# Designing a minibinder against yeast UBC12

UBC12 from Saccharomyces cerevisiae is the conjugating enzyme for the ubiquitin-like protein NEDD8. The site considered here combines its lysine-rich N-terminal helix, the linker that follows, and a nearby helix and loops of the enzyme's core.

Target sequence: MLKLRQLQKKKQKENENSSSIQPNLSAARIRLKRDLDSLDLPPTVTLNVITSPDSADRSQSPKLEVIVRPDEGYYNYGSINFNLDFNEVYPIEPPKVVCLKKIFHPNIDLKGNVCLNILREDWSPALDLQSIITGLLFLFLEPNPNDPLNKDAAKLLCEGEKEFAEAVRLTMSGGSIEHVKYDNIVSP

The binder has 92 residues in three helices, and initially has no reliably predicted position on the target.

Starting sequence: SEEEIKKALIKEVLEQIEVLIDEFRKELKKVKDPKIKDEQVDKAQAFVFIFINFIKKAEEYTAKELKKKLKKLMDYVRKEFEEIFKVLRKNQ

A model of the two together, with the target as the first chain:
Amino acid sequence: MLKLRQLQKKKQKENENSSSIQPNLSAARIRLKRDLDSLDLPPTVTLNVITSPDSADRSQSPKLEVIVRPDEGYYNYGSINFNLDFNEVYPIEPPKVVCLKKIFHPNIDLKGNVCLNILREDWSPALDLQSIITGLLFLFLEPNPNDPLNKDAAKLLCEGEKEFAEAVRLTMSGGSIEHVKYDNIVSP
Amino acid sequence: SEEEIKKALIKEVLEQIEVLIDEFRKELKKVKDPKIKDEQVDKAQAFVFIFINFIKKAEEYTAKELKKKLKKLMDYVRKEFEEIFKVLRKNQ
């Protein structure tokens, strides 16, 4: 049994006697608030808080929406939404990141799973929300065919940039490839 | 066995956390301002909770993965306790 748990029991008893209300702190929420306060987002990224780390409802994990609007490259004029869900062990583990749009991209599968090394084996508590957002933007500037979640997209990128660019344009407008219909992600 | 290795890794981290808790208690007793005491206890409790919640996931990892994650956890916890100690010592 951790000695800090014994300290917690003593502190709880003291609060009852003093009539103080002990705040219910979460290390993940403390860190996420710090990360939010330190953000410096480029104009190509918008962040929306869906479930605040300050919310009184502790049964719901904090959730952010990150919208990436690349201003160059294959995905120029696109608007791609991501849901970030911060569990109780953030920042020991990264948040769960899901792409909310069905897009044709080597590193994002049709279920919205994202392959980004800093969200997997290269994650470290030294990284923060800024690092994650920068990584998400970078996926659209430099798609990586070498460890794909979407093998068709990765194969096409390897075979020729022109063919890949045409496929991206088609799917960004809501077109279909091989019986898979993609979401229209072109910014209005 | 792999389960015995995991238990030994967790025990080693628990012992390191207990050293931090012992020092925290010693420094906390010296602080007179009850608001500062409460704030730093709340922070220390939060880091116990992150550790407890992480251990619940320990079965999901191999011993090699667990060792790497526990090292990162301890590095993080030590850094957070350094900040706690700075506040405690400044307010004695």

All structures and effects on binding described here come from prediction, not from experiment. Each variant is built on and compared with the parent, the best design up to that point.

## L14Y, R25I and A44M

Binder Leu14 and Arg25 lie in helix 1 and Ala44 in helix 2, with no assignable contacts. With these mutations, predicted affinity stays as poor as it was. The complex remains too uncertain to interpret, and the parent is kept.

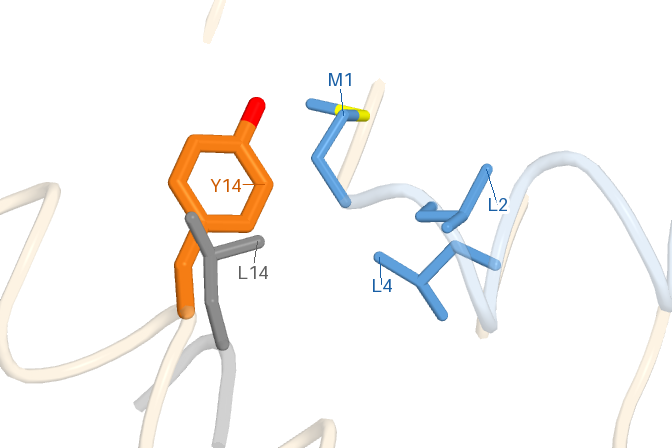
L14Y near target Met1, Leu2 and Leu4, with the old side chain gray, the new one orange and target residues blue. Only one of the repeated predictions is pictured each time, with dashes for its possible hydrogen bonds; some don't hold up in repeat predictions, and the text doesn't count them.

## A46V

Binder Ala46, in helix 2, has no defined partner. A46V: no change in predicted binding. The larger, branched side chain leaves the placement unresolved and is not retained.

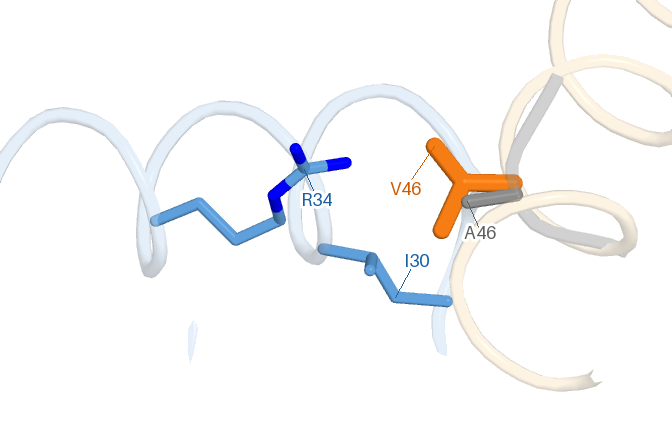
A46V with target Ile30 and Arg34, the old binder superimposed on the new pose.

## A46V, K69H and E80Q

Here A46V accompanies mutations of binder Lys69 and Glu80 in helix 3, whose partners are also undefined. In this variant, interaction with the target is expected to be unaffected. There is still no dependable docking, so the parent stands.

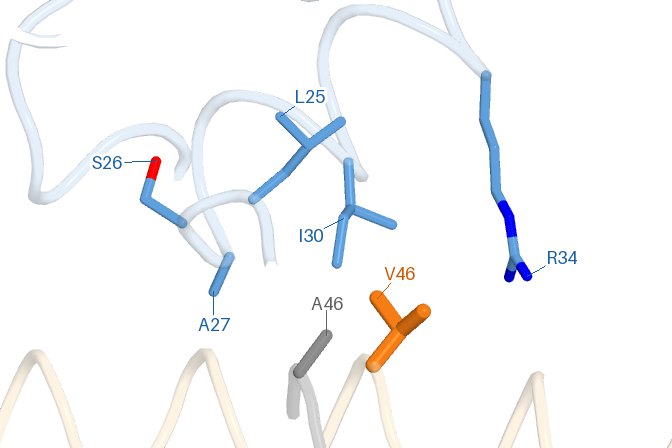
A46V beside target Leu25, Ser26, Ala27, Ile30 and Arg34.

## E18W, D42M and V48Y

Binder Glu18 in helix 1 and Asp42 and Val48 in helix 2 likewise lack established contacts. Were the binder to take on these mutations, predicted binding would be just as poor. Removing two charges and adding bulk does not settle the complex.

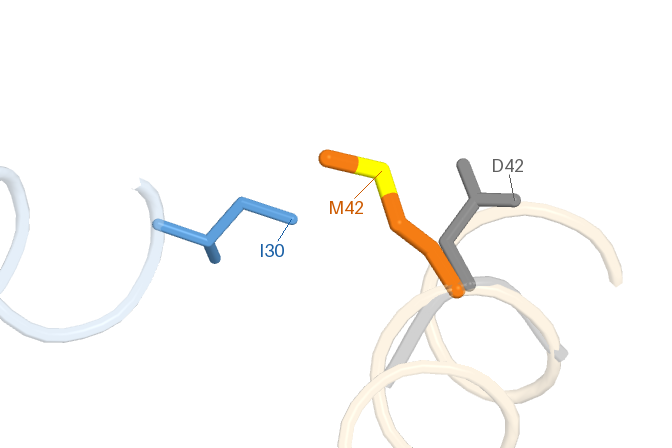
D42M near target Ile30, the old binder overlaid on the new pose.

## V41N

Binder Val41 sits in helix 2, with no assignable partner. Predicted affinity for the V41N variant goes up, and it becomes the parent. Asn41 makes no persistent contact with the target, so direct contacts do not explain the gain.

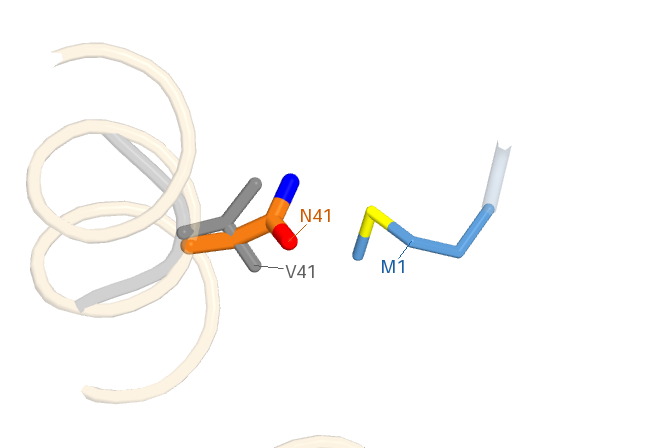
V41N with target Met1, the old binder superimposed on the new pose.

## I21E

Binder Ile21, in helix 1, grazes target Met1. The predicted consequence of I21E is greatly weakened binding. The binder no longer docks convincingly, which is more than the loss of so marginal a contact can explain.

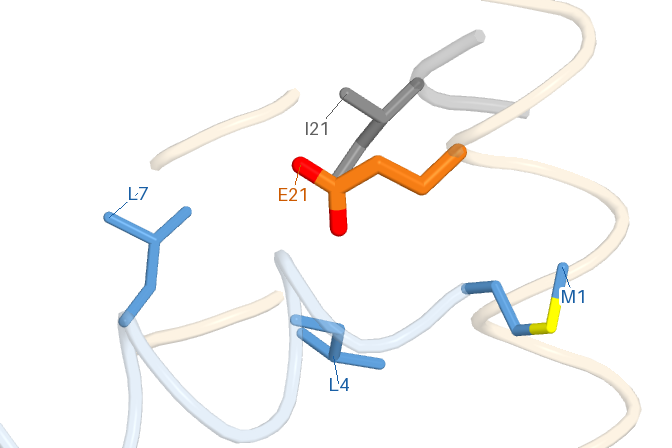
I21E near target Met1, Leu4 and Leu7.

## I50V

Binder Ile50, in helix 2, rests against target Ala27, Val89 and Ile92. With I50V, modelled affinity falls. The placement becomes uncertain, perhaps because valine, one carbon smaller, covers this hydrophobic patch less well. The V41N design remains the parent.

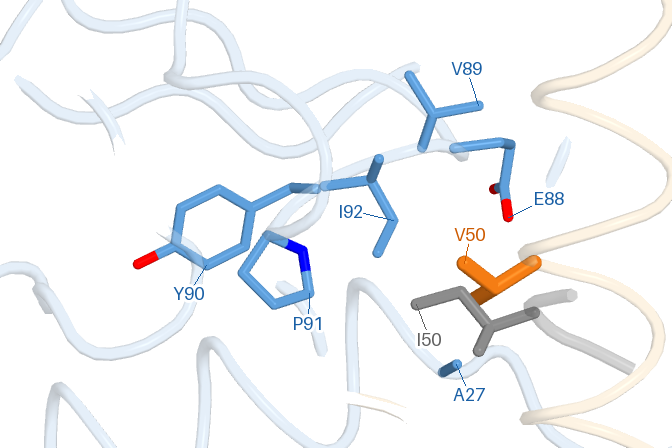
I50V with target Ala27 and the loop from Glu88 to Ile92.

## K11E, I21E and I50L

In the binder, Lys11 of helix 1 has no stable partner, Ile21 brushes target Met1, and Ile50 covers target Ala27, Val89 and Ile92. K11E, I21E and I50L together: a far better predicted binder, and the new parent.

Binder Glu11 forms a salt bridge with target Arg5, while Glu21 lies against target Leu4 and hydrogen-bonds to its backbone. Binder Leu50 keeps isoleucine's partners. Elsewhere, binder Leu14 and Glu18 come to rest on target Arg5, and Phe24 on target Met1.

An acidic helix 1 plausibly suits the target's basic N-terminus, and leucine may fit the core patch better, but no single mutation can take the credit. Since I21E alone is harmful in the model, its effect seems to depend on its companions.

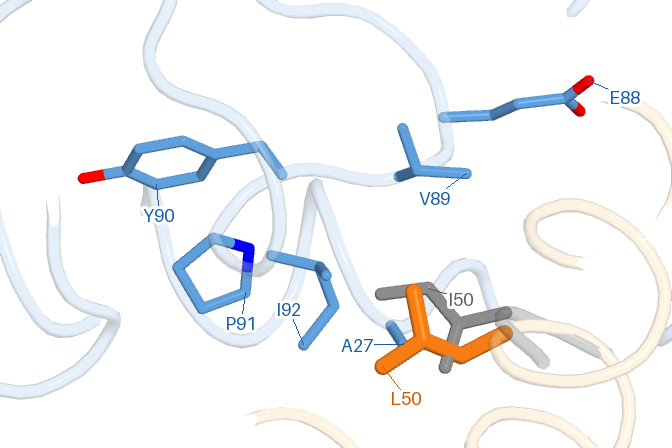
I50L facing target Ala27 and Glu88 through Ile92.

## R25Y, A46V and I55Q

Binder Arg25 contacts target Lys3, Ala46 sits against target Leu25 and Ala27, and Ile55 in helix 2 meets target Gln8. In this variant, interaction is predicted to be strongly disfavoured.

Tyr25 now meets target Met1, Val46 moves to target Ile30, and Gln55 hydrogen-bonds to target Gln8. Despite new contacts elsewhere, binder Asp42 loses its hold on target Asn24. Valine may be too bulky beside the linker, although its effect is not isolated.

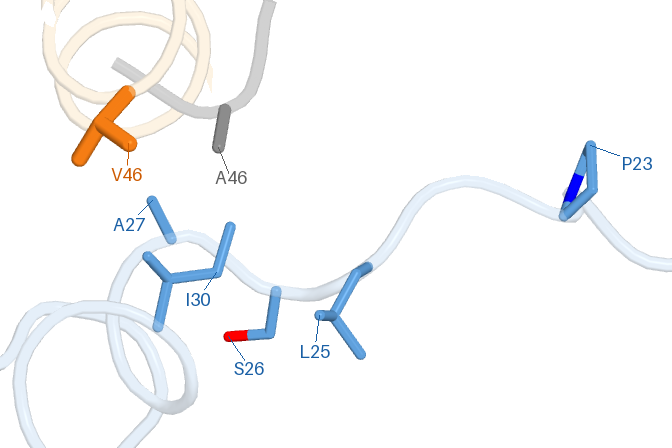
A46V among target Pro23, Leu25, Ser26, Ala27 and Ile30.

## E15D, I52Y and I55L

Binder Glu15 in helix 1 just reaches target Arg5. In helix 2, Ile52 lies along target Leu4, Leu7 and Lys11, and Ile55 touches target Gln8. Were the binder to adopt these mutations, computed binding would be about the same.

Asp15 forms a salt bridge with target Arg5, Tyr52 keeps the same partners, and Leu55 turns to target Leu4. Binder Glu18 and Glu21 lose packing on target Arg5 and Leu4, respectively, so gains and losses may cancel. The parent is kept.

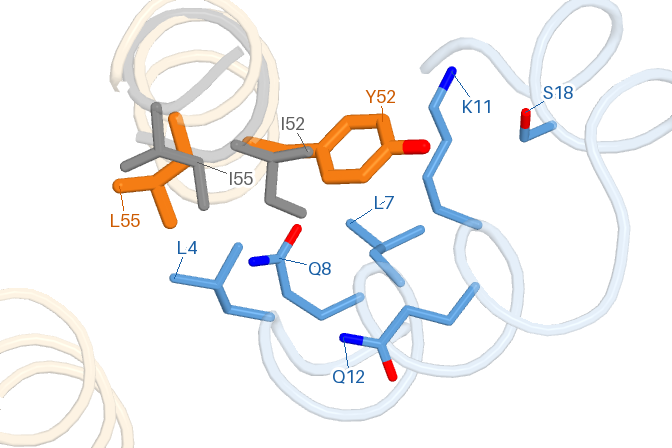
I52Y and I55L with target Leu4, Leu7, Gln8, Lys11, Gln12 and Ser18.

## K72Y

Binder Lys72, in helix 3, hydrogen-bonds to the backbone of target Trp123 and leans on target Pro125. Predicted affinity for K72Y goes up slightly, and the mutation is carried forward.

Tyr72 gives up the hydrogen bond and lies across target Ser124 and Pro125. Binder Phe54 also gains contact with target Val89, and Lys69 with target Ile92. Aromatic rings often pair well with proline, which may account for the small gain.

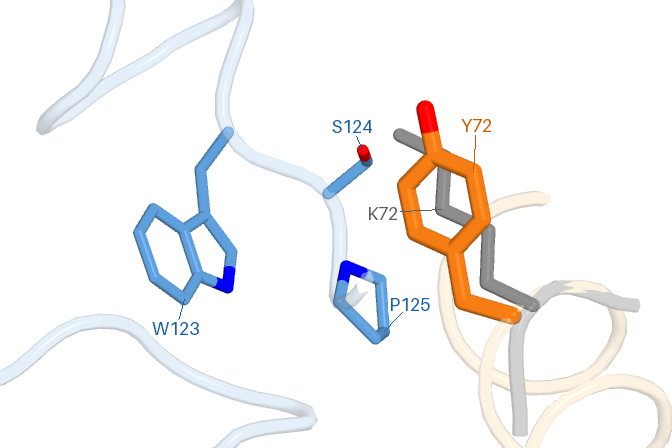
K72Y beside target Trp123, Ser124 and Pro125.

## F47L

Binder Phe47, in helix 2, packs against target Ala27. The expected consequence of F47L is essentially preserved binding. Leu47 only skims that alanine, suggesting that the ring's contact is dispensable. The parent is unchanged.

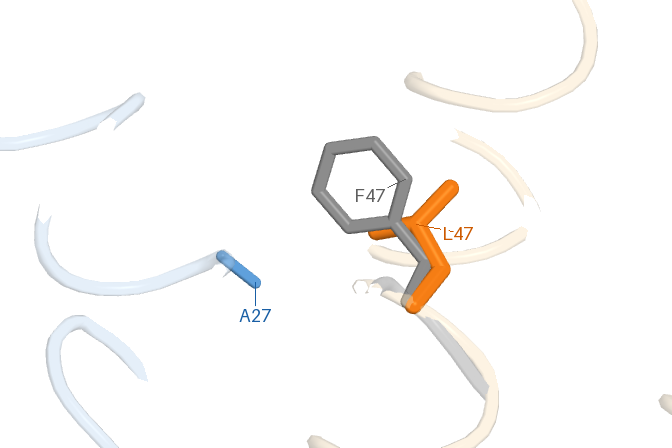
F47L next to target Ala27.

## L14Y, D42E and L73F

Binder Leu14 contacts target Leu4 and Arg5. Asp42 hydrogen-bonds to target Asn24 and touches target Leu25, while Leu73 in helix 3 meets target Ile92. With these mutations, predicted affinity falls.

Glu42 and Phe73 keep the old contacts, but Tyr14 moves to target Gln8 and Gln12. Binder Glu11 loses its salt bridge and Glu21 its backbone hydrogen bond. The loss may therefore arise along helix 1, though tyrosine cannot be singled out.

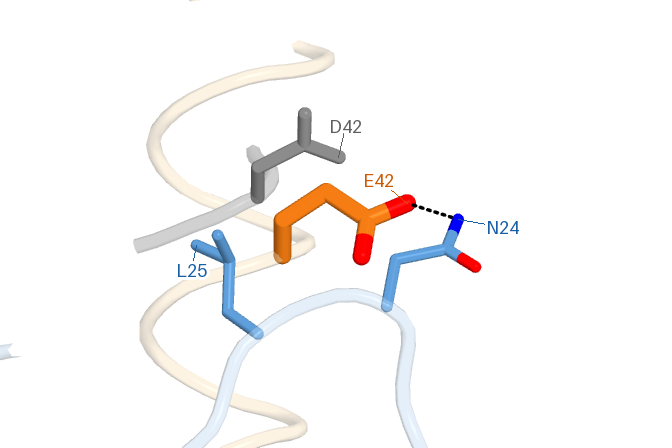
D42E alongside target Asn24 and Leu25.

## D42H, F49M and Y61N

Binder Asp42 holds target Asn24 and Leu25, and Phe49 in helix 2 nestles among target Leu7, Ile21 and Pro23. Tyr61, in a binder loop, hydrogen-bonds to target Glu93. D42H, F49M and Y61N: a slightly worse predicted binder.

The binder shifts on the target. His42 scarcely reaches target Gln22 and Leu25, Met49 moves to target Gln8 and Lys11, and Asn61 has no lasting contact. The original residues probably help set the orientation between them.

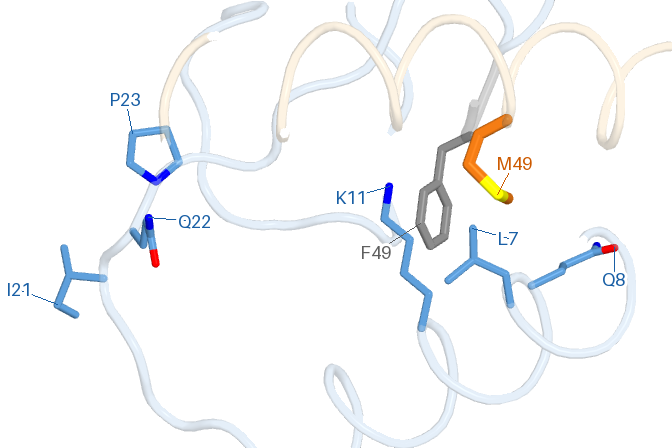
F49M with target Leu7, Gln8, Lys11 and Ile21 through Pro23.

## R25E, I52Y and I55V

Binder Arg25 rests on target Lys3, Ile52 on target Leu4, Leu7 and Lys11, and Ile55 on target Gln8. In this variant, interaction is expected to be largely unaffected.

Glu25 only brushes target Met1 and Lys3, Tyr52 retains target Leu7 and Lys11, and Val55 disengages. A new salt bridge from binder Asp22 to target Lys3 may help compensate. None of the mutations is kept.

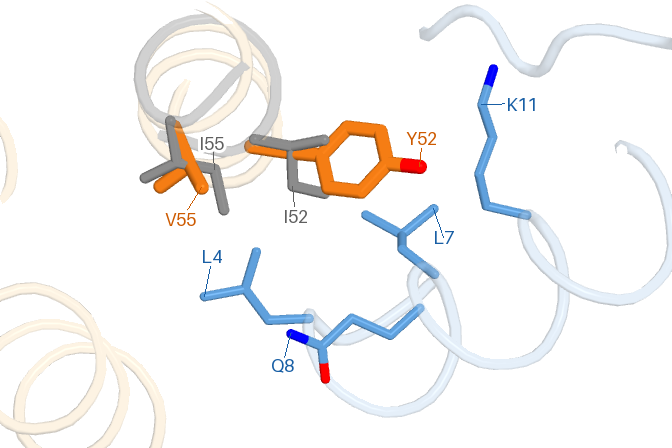
I52Y and I55V opposite target Leu4, Leu7, Gln8 and Lys11.

## L14F, R25E and D42E

Binder Leu14 touches target Leu4 and Arg5, Arg25 meets target Lys3, and Asp42 engages target Asn24 and Leu25. Were the binder to take on these mutations, modelled binding would hardly change, so the parent stays.

Phe14 keeps leucine's partners and adds target Gln8, Glu25 stays against target Lys3, and Glu42 loosens from the linker. Binder position 14 can apparently accommodate a ring, and the hydrogen bond from position 42 seems optional here.

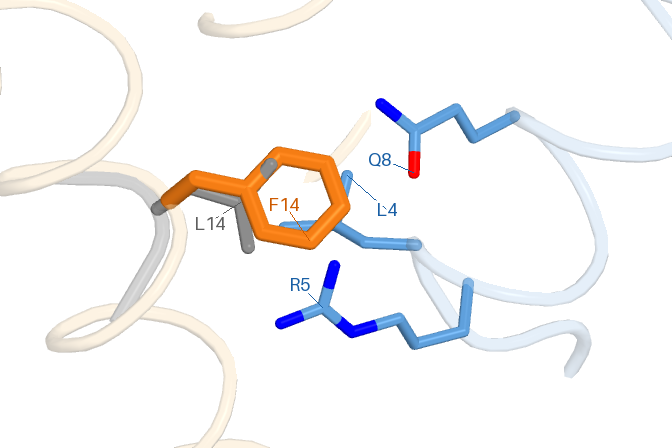
L14F against target Leu4, Arg5 and Gln8.

## Y61H

Binder Tyr61 hydrogen-bonds to target Glu93. Predicted affinity for Y61H stays about the same. His61 preserves the bond, suggesting that either donor serves, and the parent keeps its tyrosine.

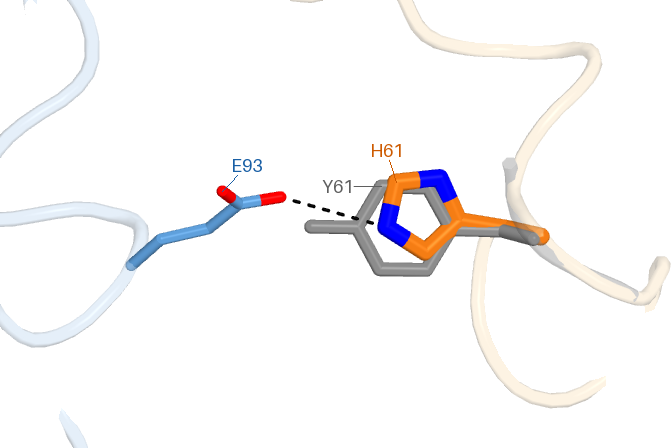
Y61H beside target Glu93.

## E21V

Binder Glu21 lies against target Leu4 and hydrogen-bonds to its backbone. The computed consequence of E21V is roughly preserved binding, and the parent is retained. Val21 merely grazes target Met1, so the glutamate's hydrogen bond appears unnecessary in this background.

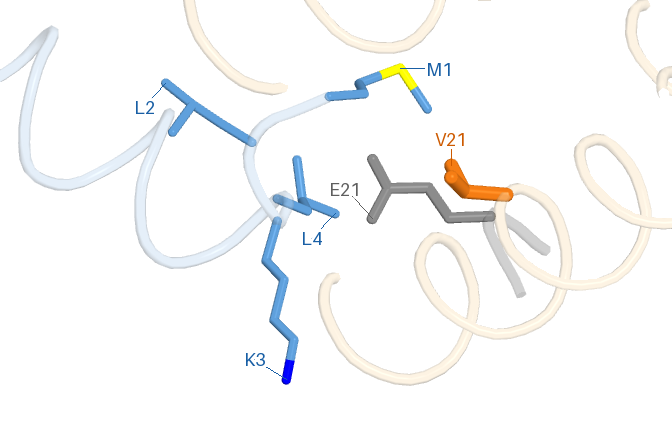
E21V near target Met1, Leu2, Lys3 and Leu4.

## The design with K11E, I21E, V41N, I50L and K72Y

The best design overall is the K72Y variant, which carries these five mutations. It is predicted to bind far better than the start, with a confidently modelled interface.

Final sequence: SEEEIKKALIEEVLEQIEVLEDEFRKELKKVKDPKIKDEQNDKAQAFVFLFINFIKKAEEYTAKELKKKLKYLMDYVRKEFEEIFKVLRKNQ

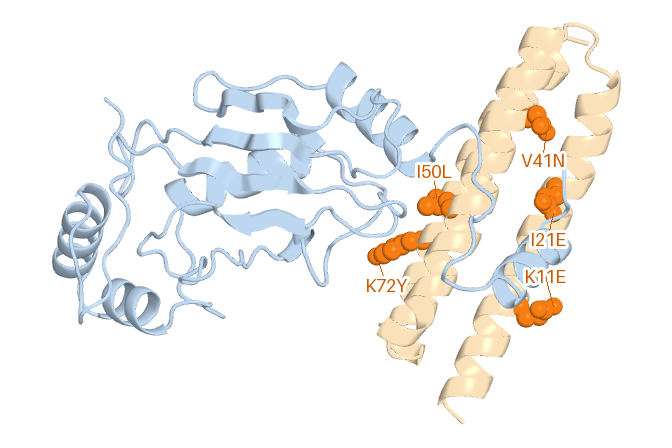
The whole final complex, with the target pale blue, the binder pale orange and side chains that differ from the start as orange spheres.

## What UBC12 wants from a binder

The predictions favour a hydrophobic helix 2 that bridges the target's core and its N-terminal helix. Binder Leu50 and Phe54 cover target Val89 and Ile92, while Phe49 and Ile52 meet target Leu7. On helix 1, the favoured design pairs acidic Glu11 and Glu18 with target Arg5, and nonpolar Leu14 and Ile17 with target Leu4.

Around these, the model prefers asparagine to valine at binder position 41 and, slightly, tyrosine to lysine at 72, against target Pro125. Binder Lys57 and Glu80 form salt bridges with target Glu93 and Arg34, respectively, though their individual contributions are unknown. Binder position 61 accepts tyrosine or histidine as a hydrogen-bond donor, and positions 21, 25, 47, 52 and 55 tolerate some change once the interface is established.

The predictions argue against shrinking binder position 50 to valine, or introducing Glu21 without K11E and I50L. More tentatively, because the evidence comes from combined mutations, they favour keeping position 46 small and 49 aromatic, and avoiding tyrosine at 14.